A binder for this site on the DUF4240 domain-containing protein from Bacillales faces a mixed surface. Helices and a loop present hydrophobic side chains alongside polar glutamines and charges of both signs, so covering nonpolar surface risks burying polar groups without partners. The binder is a nanobody (VHH), numbered sequentially along its chain rather than by an antibody scheme. All structures and changes in binding described here are computed, and none is measured.

Target: METEVLYYKKFERKVLAIDYIEWASTMLQNGISTHYLNMLASLTEPLNIFEVEEYFNRAWYELNITGPSYDESAKHYVRYLLSQIVDDPRIAIENANEVYTIVRDHFFNEEHDRWYAISEMIDDFLYGDNRDNINRSSLNQVIVQVSKQHLKTK

Starting nanobody: QVQLAETGGGLVQPGGARTLSCAASESLDNVLIIGWYRQAPGKPRELVAEIFMNRVLAYGDSLKGRFTISRDNAANTVNLQMNNLAPEDTALYYCNALYWIDDIGEEYWGQGTQVTVSS

Folding the sequences together gives this model.
Amino acid sequence: METEVLYYKKFERKVLAIDYIEWASTMLQNGISTHYLNMLASLTEPLNIFEVEEYFNRAWYELNITGPSYDESAKHYVRYLLSQIVDDPRIAIENANEVYTIVRDHFFNEEHDRWYAISEMIDDFLYGDNRDNINRSSLNQVIVQVSKQHLKTK
Amino acid sequence: QVQLAETGGGLVQPGGARTLSCAASESLDNVLIIGWYRQAPGKPRELVAEIFMNRVLAYGDSLKGRFTISRDNAANTVNLQMNNLAPEDTALYYCNALYWIDDIGEEYWGQGTQVTVSS
Repeated sequence: METEVLYYKKFERKVLAIDYIEWASTMLQNGISTHYLNMLASLTEPLNIFEVEEYFNRAWYELNITGPSYDESAKHYVRYLLSQIVDDPRIAIENANEVYTIVRDHFFNEEHDRWYAISEMIDDFLYGDNRDNINRSSLNQVIVQVSKQHLKTK
Repeated sequence: QVQLAETGGGLVQPGGARTLSCAASESLDNVLIIGWYRQAPGKPRELVAEIFMNRVLAYGDSLKGRFTISRDNAANTVNLQMNNLAPEDTALYYCNALYWIDDIGEEYWGQGTQVTVSS
């Protein structure tokens, strides 16, 4: 779990104890090692969120890095969800719904308009009259294409 | 193989108007997404406008209100009406389409048409 993804979950108050451990493991895999990163990555169930967050705070202090902003975290988390869609189109609708909830609050560009339109197509397909006369496979492919185009920006 | 052919480019005075046309060699009934991108010298390619079937998905941020995309199924074309053109709109304009035929999605690009807005 990348730092920006972890921080998005923290900003949303949805972070779990295991998320910190997965973050620490990713940092170690990327060649970044500290005393508290190693301790955090070694914690096992049952997890205590207060202990885990204490180890996270100490590891963070050792790293001496600037944390991402809420907007930066949201943008990285969107890209994370989009990469999953491209890798496995079967989750396109589920992930696209989550993408739109983030884009609605953090984006004010053509990506907002694009994902709003996608969200409306999904709702019409699942719960409406299917006015576009689309099936799940072709809807998934639309979502994959839009995801690929978004990932090419920035 | 689908071929996309752009027409309508050229020199335009500031404040002028242009209509670009993208002619598709295969029926637009098999298109999921079709639209226009542009690339100015030294800049990344950017979205201009795109349609899902007859529903506009998006316009580029700086282009809202000046550009209109429409689809002509009888002519098998997608048109971009550009109004109040400025030097910043000078770019190579590309047609792009995602076709869905027999459960296979394939993306196609045109060769592009140059629009140049004199200063």

In the starting model, binder L32 and I33 in CDR1 and F52 in CDR2 surround target V142. Binder E50 forms a salt bridge with target R114, to which framework Y37 also hydrogen-bonds. CDR3 lies along the target helix bearing Q141 and Q145. Each design is made from, and compared with, the current lead, which is initially this nanobody. All mutations are in the binder.

With L32F and F52T together, predicted affinity decreases. F32 trades target S138 and V142 for Q141, while T52 only grazes M121 of the target patch that F52 covered (M121, D132, I134 and V142). Lost hydrophobic contact is a plausible cause, although the two mutations cannot be separated.

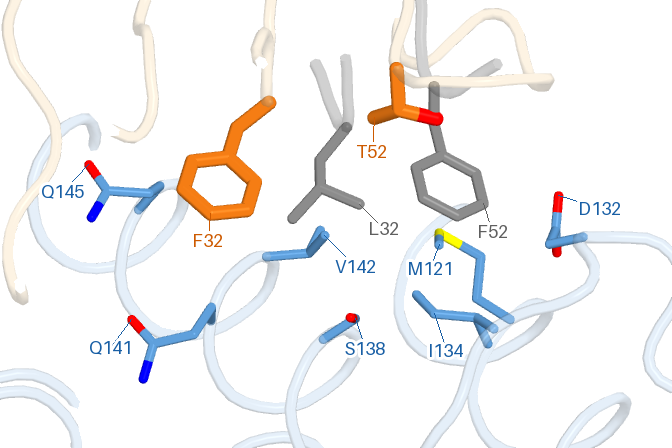
L32F and F52T near target M121, I134, Q141 and V142, with old side chains in gray, new ones in orange and target residues in blue. Each close-up shows one of several predicted models, with close polar atoms joined by dashes; only those that persist from model to model count as bonds in the text.

F52V alone is predicted to be neutral. Valine keeps target M121 and V142 but gives up D132 and I134. New contacts elsewhere, including a salt bridge from binder R55 to target D124, may compensate. The ring appears dispensable here, and the starting design remains the current lead.

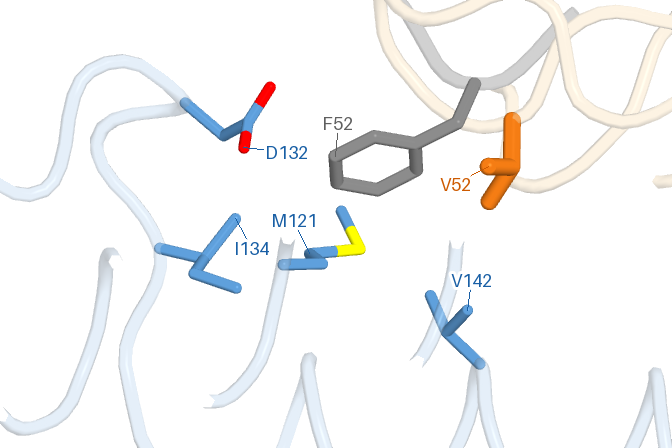
F52V beside target M121, D132, I134 and V142.

I33E is predicted to be deleterious. I33 rested against target V142 and Q145, whereas the glutamate forms a salt bridge with target R114 in a shifted pose. The added ion pair apparently does not repay the lost nonpolar contact and the rearrangement.

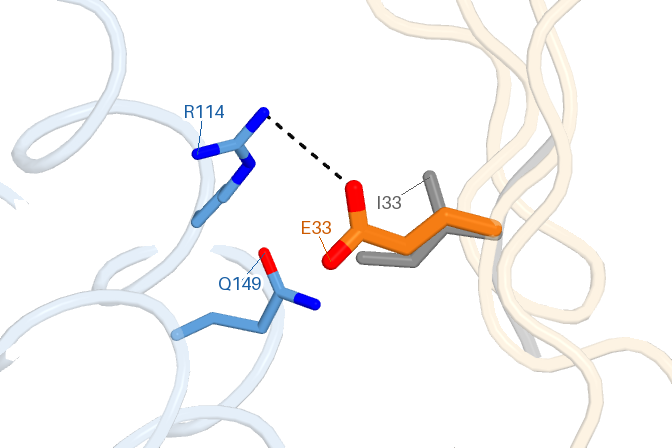
I33E with target R114 and Q149, the old binder superposed on the new pose.

Combining I33F with F52I leaves predicted affinity essentially unchanged. F33 reaches target V146 and Q149 instead of V142 and Q145. I52 leaves the patch that F52 occupied, but binder M53 picks up target M121 and V142. Hydrophobic coverage seems to be redistributed, and the pair is not carried forward.

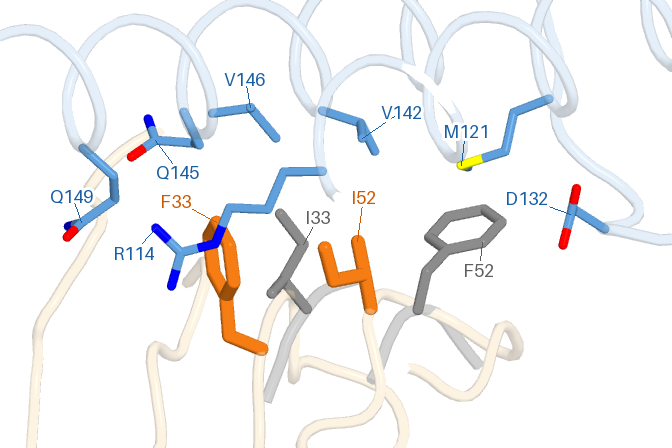
I33F and F52I among target R114, M121, V142, V146 and Q149.

The E50Y design is less likely to bind, by the model. Tyrosine cannot replace the salt bridge to target R114 and only brushes V146 and Q149. The pose shifts, and binder Y37 loses its hydrogen bond to R114 as well. This suggests that the E50 charge pair helps position the nanobody.

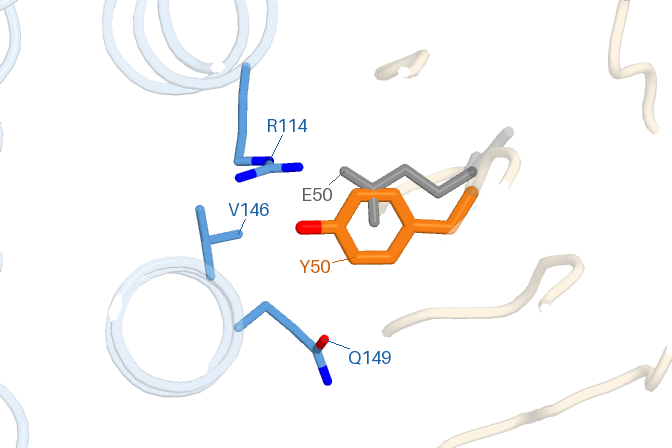
E50Y near target R114, V146 and Q149.

E107N, in CDR3, has no appreciable effect on predicted affinity. The shorter asparagine loses the hydrogen bond to target Q145, while binder D103 gains one to target S137. The original bond appears replaceable, and the current lead keeps E107.

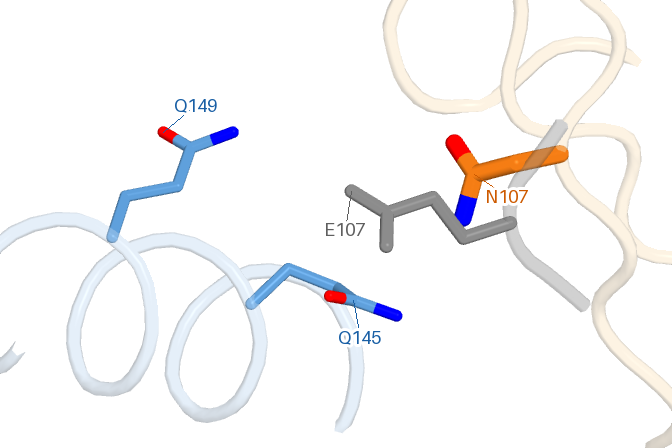
E107N beside target Q145 and Q149.

For W100Y, also in CDR3, the prediction is neutral. Tryptophan touches target S137, S138 and Q141, and tyrosine retains only Q141. The extra reach over the serines seems to add little, and W100 stays.

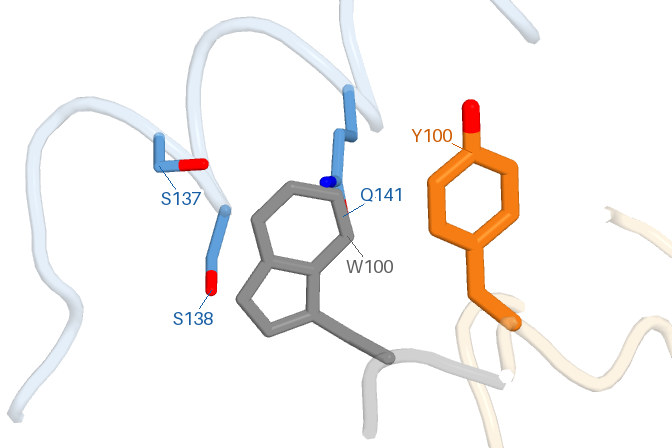
W100Y against target S137, S138 and Q141.

L98F increases predicted affinity. In CDR3, leucine contacts only target Q145, whereas phenylalanine spans Q141 and Q145, one helical turn apart. A larger, flat side chain can lie against the glutamines, which probably improves the fit to this face. The design becomes the current lead.

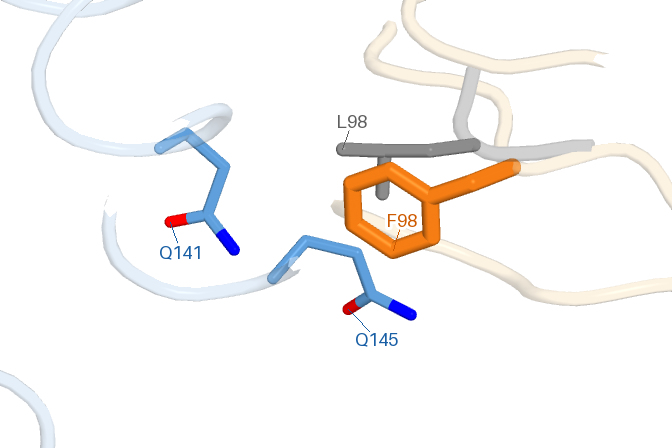
L98F alongside target Q141 and Q145.

L57K, in CDR2, is predicted to be beneficial. Leucine only skims target D113, R114, A117 and M121, and lysine skims D113 and A117 without forming a salt bridge. These contacts do not explain the gain. It may be indirect, since binder F52 now meets target A117 and binder M53 meets target S138 and V142. K57 joins F98 in the current lead.

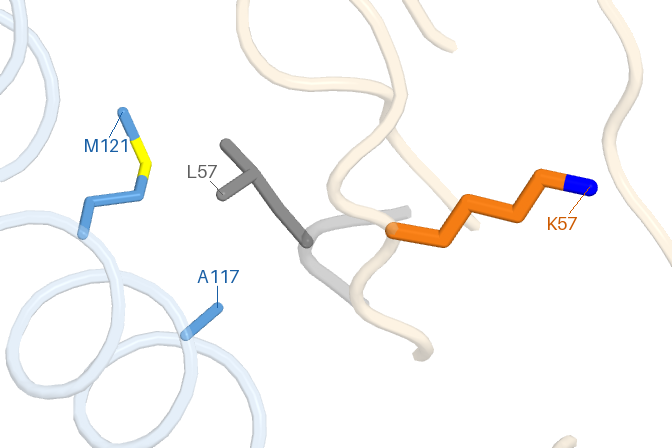
L57K near target A117 and M121.

Together, K57S and F98R leave predicted affinity about level. Serine, like lysine, sits at the margin of the interface. R98 loses target Q141 but lies against Q145 and hydrogen-bonds to it, at the price of approaching the like charge of target K152. These effects may offset one another, and neither mutation is kept.

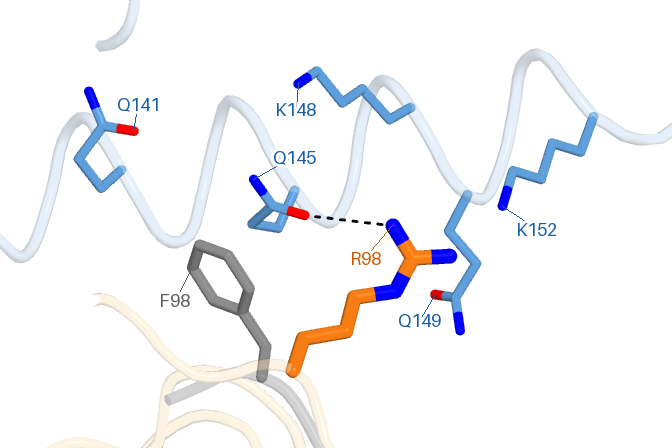
F98R with target Q141, Q145 and K152.

W100F is neutral in the model. In the current lead, W100 makes its only firm contact with target Q141, and phenylalanine preserves it. As with tyrosine, a smaller ring seems sufficient, though it offers no advantage and is not adopted.

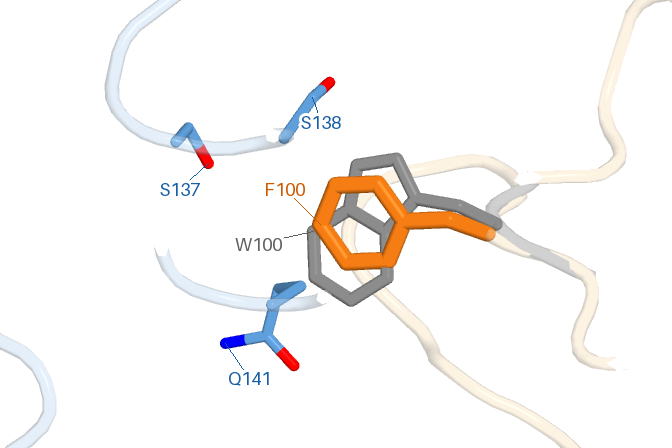
W100F beside target S137, S138 and Q141.

Predicted affinity decreases with Y59M, in CDR2. Y59 makes a backbone hydrogen bond with target D113, whereas methionine makes only slight contact, and binder D61 now sits close to the like charge of D113. Tyrosine may hold this segment in a favorable geometry, and it is retained.

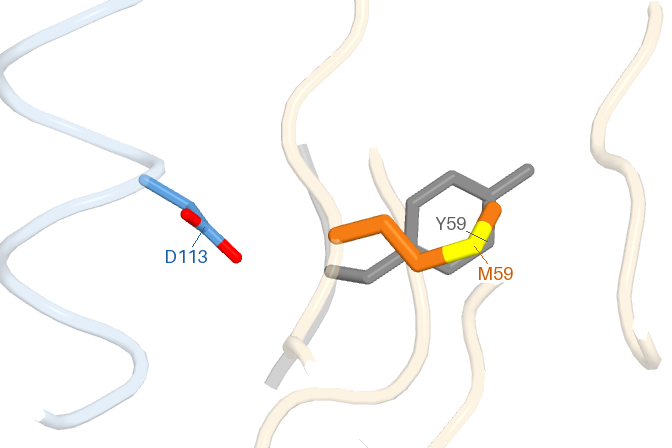
Y59M next to target D113.

The design carrying L32A and K57T is more likely to bind, by the model. Alanine keeps target V142 while releasing S138, and threonine remains peripheral, near target D113. Elsewhere, binder F52 leaves target M121 and V142 and gains R114, and binder N54 gains a hydrogen bond to the backbone of target A117. Smaller side chains may let CDR2 settle differently, but neither mutation can be credited alone. Both pass into the current lead.

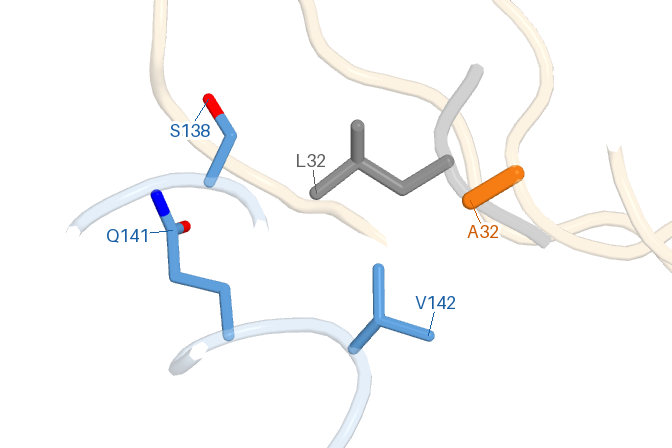
L32A near target S138, Q141 and V142.

F98Y makes no clear difference to predicted affinity. Both rings cover target Q141, V142 and Q145, so the hydroxyl appears tolerated without being useful. F98 remains.

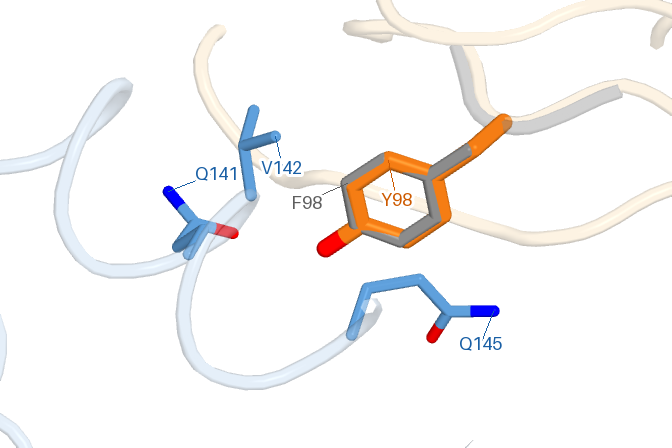
F98Y against target Q141, V142 and Q145.

T57R with N96R is predicted to be strongly deleterious. R57 finds no stable target partner, and R96 in CDR3, like the asparagine before it, hardly reaches target Q149. The binder loses the contacts of I33 with target V142, F52 with target R114 and N54 with target A117, despite new salt bridges from binder R55. Two bulky, unpaired cations may unsettle the interface. The earlier gain with lysine shows that positive charge at position 57 is not harmful in itself.

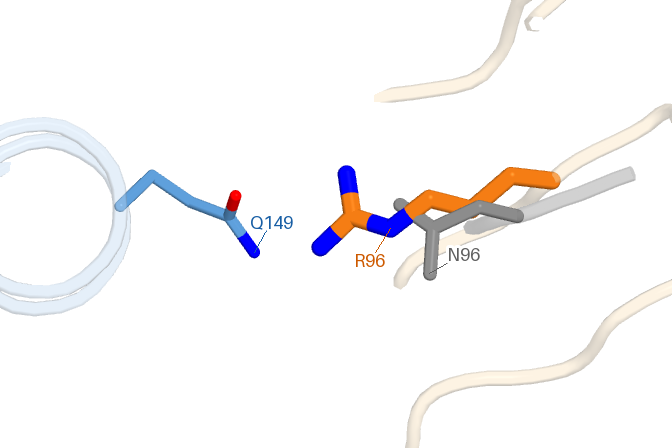
N96R near target Q149.

D103G, in CDR3, leaves the binding prediction much as it was. This position hydrogen-bonds to target Q141 through its backbone, which glycine also supplies. The current lead keeps its aspartate.

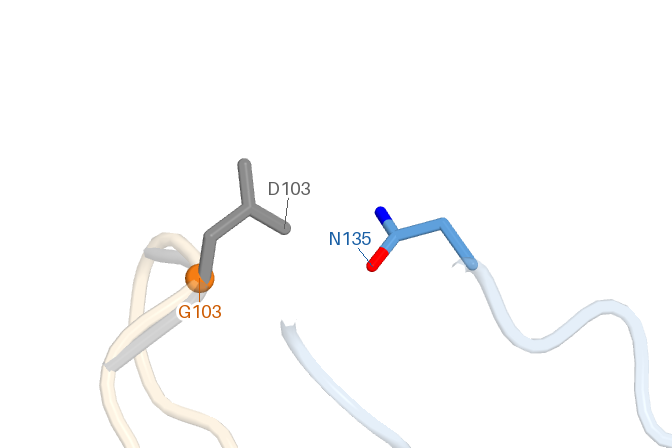
D103G near target N135.

Reverting position 98 with F98L sharply decreases predicted affinity. Leucine still contacts target V142 and Q145 but no longer reaches Q141. This mirrors the gain from L98F in a different background and supports the inference that leucine is too small for this face. The reversion is discarded.

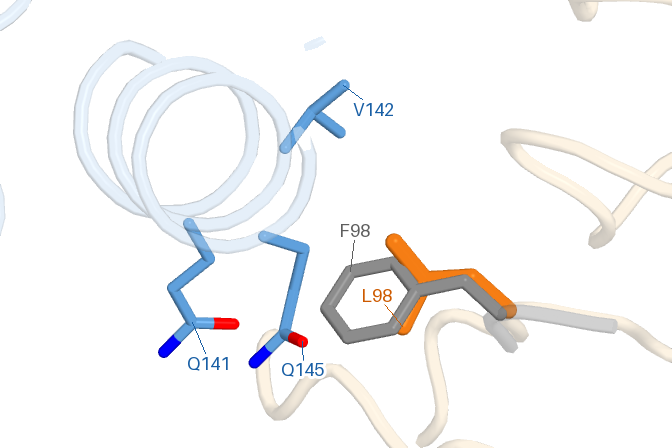
F98L beside target Q141, V142 and Q145.

M53I with V56R, both in CDR2, is predicted to be neutral. I53 retains target M121 and D132 but loses I134. R56 keeps the contacts of valine with target Y116 and A117 and adds a salt bridge to E120. That bridge may be worth little, or it may offset the lost hydrophobic contact. The current lead is unchanged.

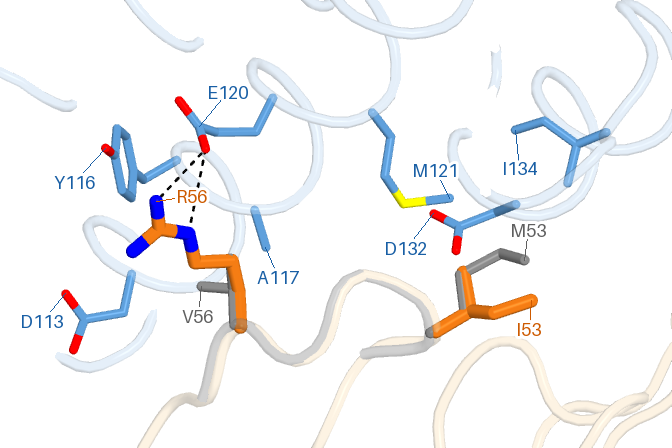
M53I and V56R among target Y116, A117, E120, M121, D132 and I134.

The best design overall is the one that emerged from the L32A and K57T pair. It differs from the start by L32A, L57T and L98F, has much higher predicted affinity, and is modelled with a confident interface.

Final nanobody: QVQLAETGGGLVQPGGARTLSCAASESLDNVAIIGWYRQAPGKPRELVAEIFMNRVTAYGDSLKGRFTISRDNAANTVNLQMNNLAPEDTALYYCNAFYWIDDIGEEYWGQGTQVTVSS

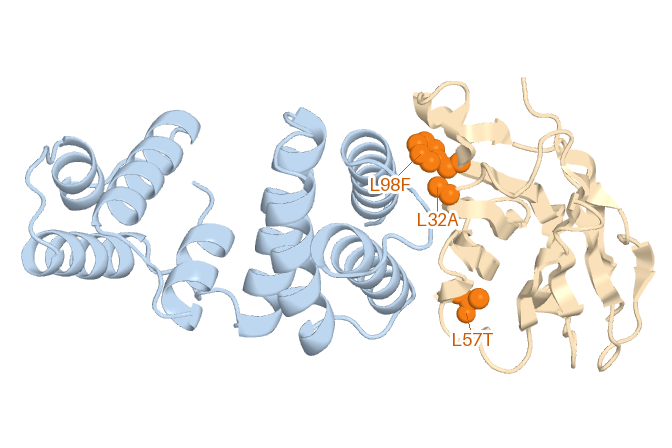
The final complex, with the target in pale blue, the binder in pale orange and the side chains that differ from the start as orange spheres.

The predictions favor, most clearly, an aromatic side chain at binder position 98, lying across target Q141, V142 and Q145. Phenylalanine and tyrosine serve about equally, and arginine is tolerated in combination with S57. They also favor E50 paired with target R114, a hydrophobic residue at position 33 near target V142 or V146, and tyrosine at position 59 beside target D113. In the final model, binder F52, M53 and V56 cover the largely nonpolar stretch formed by target Y116, A117, I118, M121 and I134, with some latitude in side-chain size. Small residues at positions 32 and 57 are favored as a pair, while position 100 accepts each aromatic tried, and the side chains at 103 and 107 seem to matter little.

The changes to avoid, according to the model, are leucine at 98, loss of the E50 salt bridge, glutamate at 33, methionine at 59, and the pairs L32F with F52T and T57R with N96R. New salt bridges appear in several neutral or deleterious designs, so the predictions favor a close fit to the helical surface and retention of the existing R114 pairing over added charge.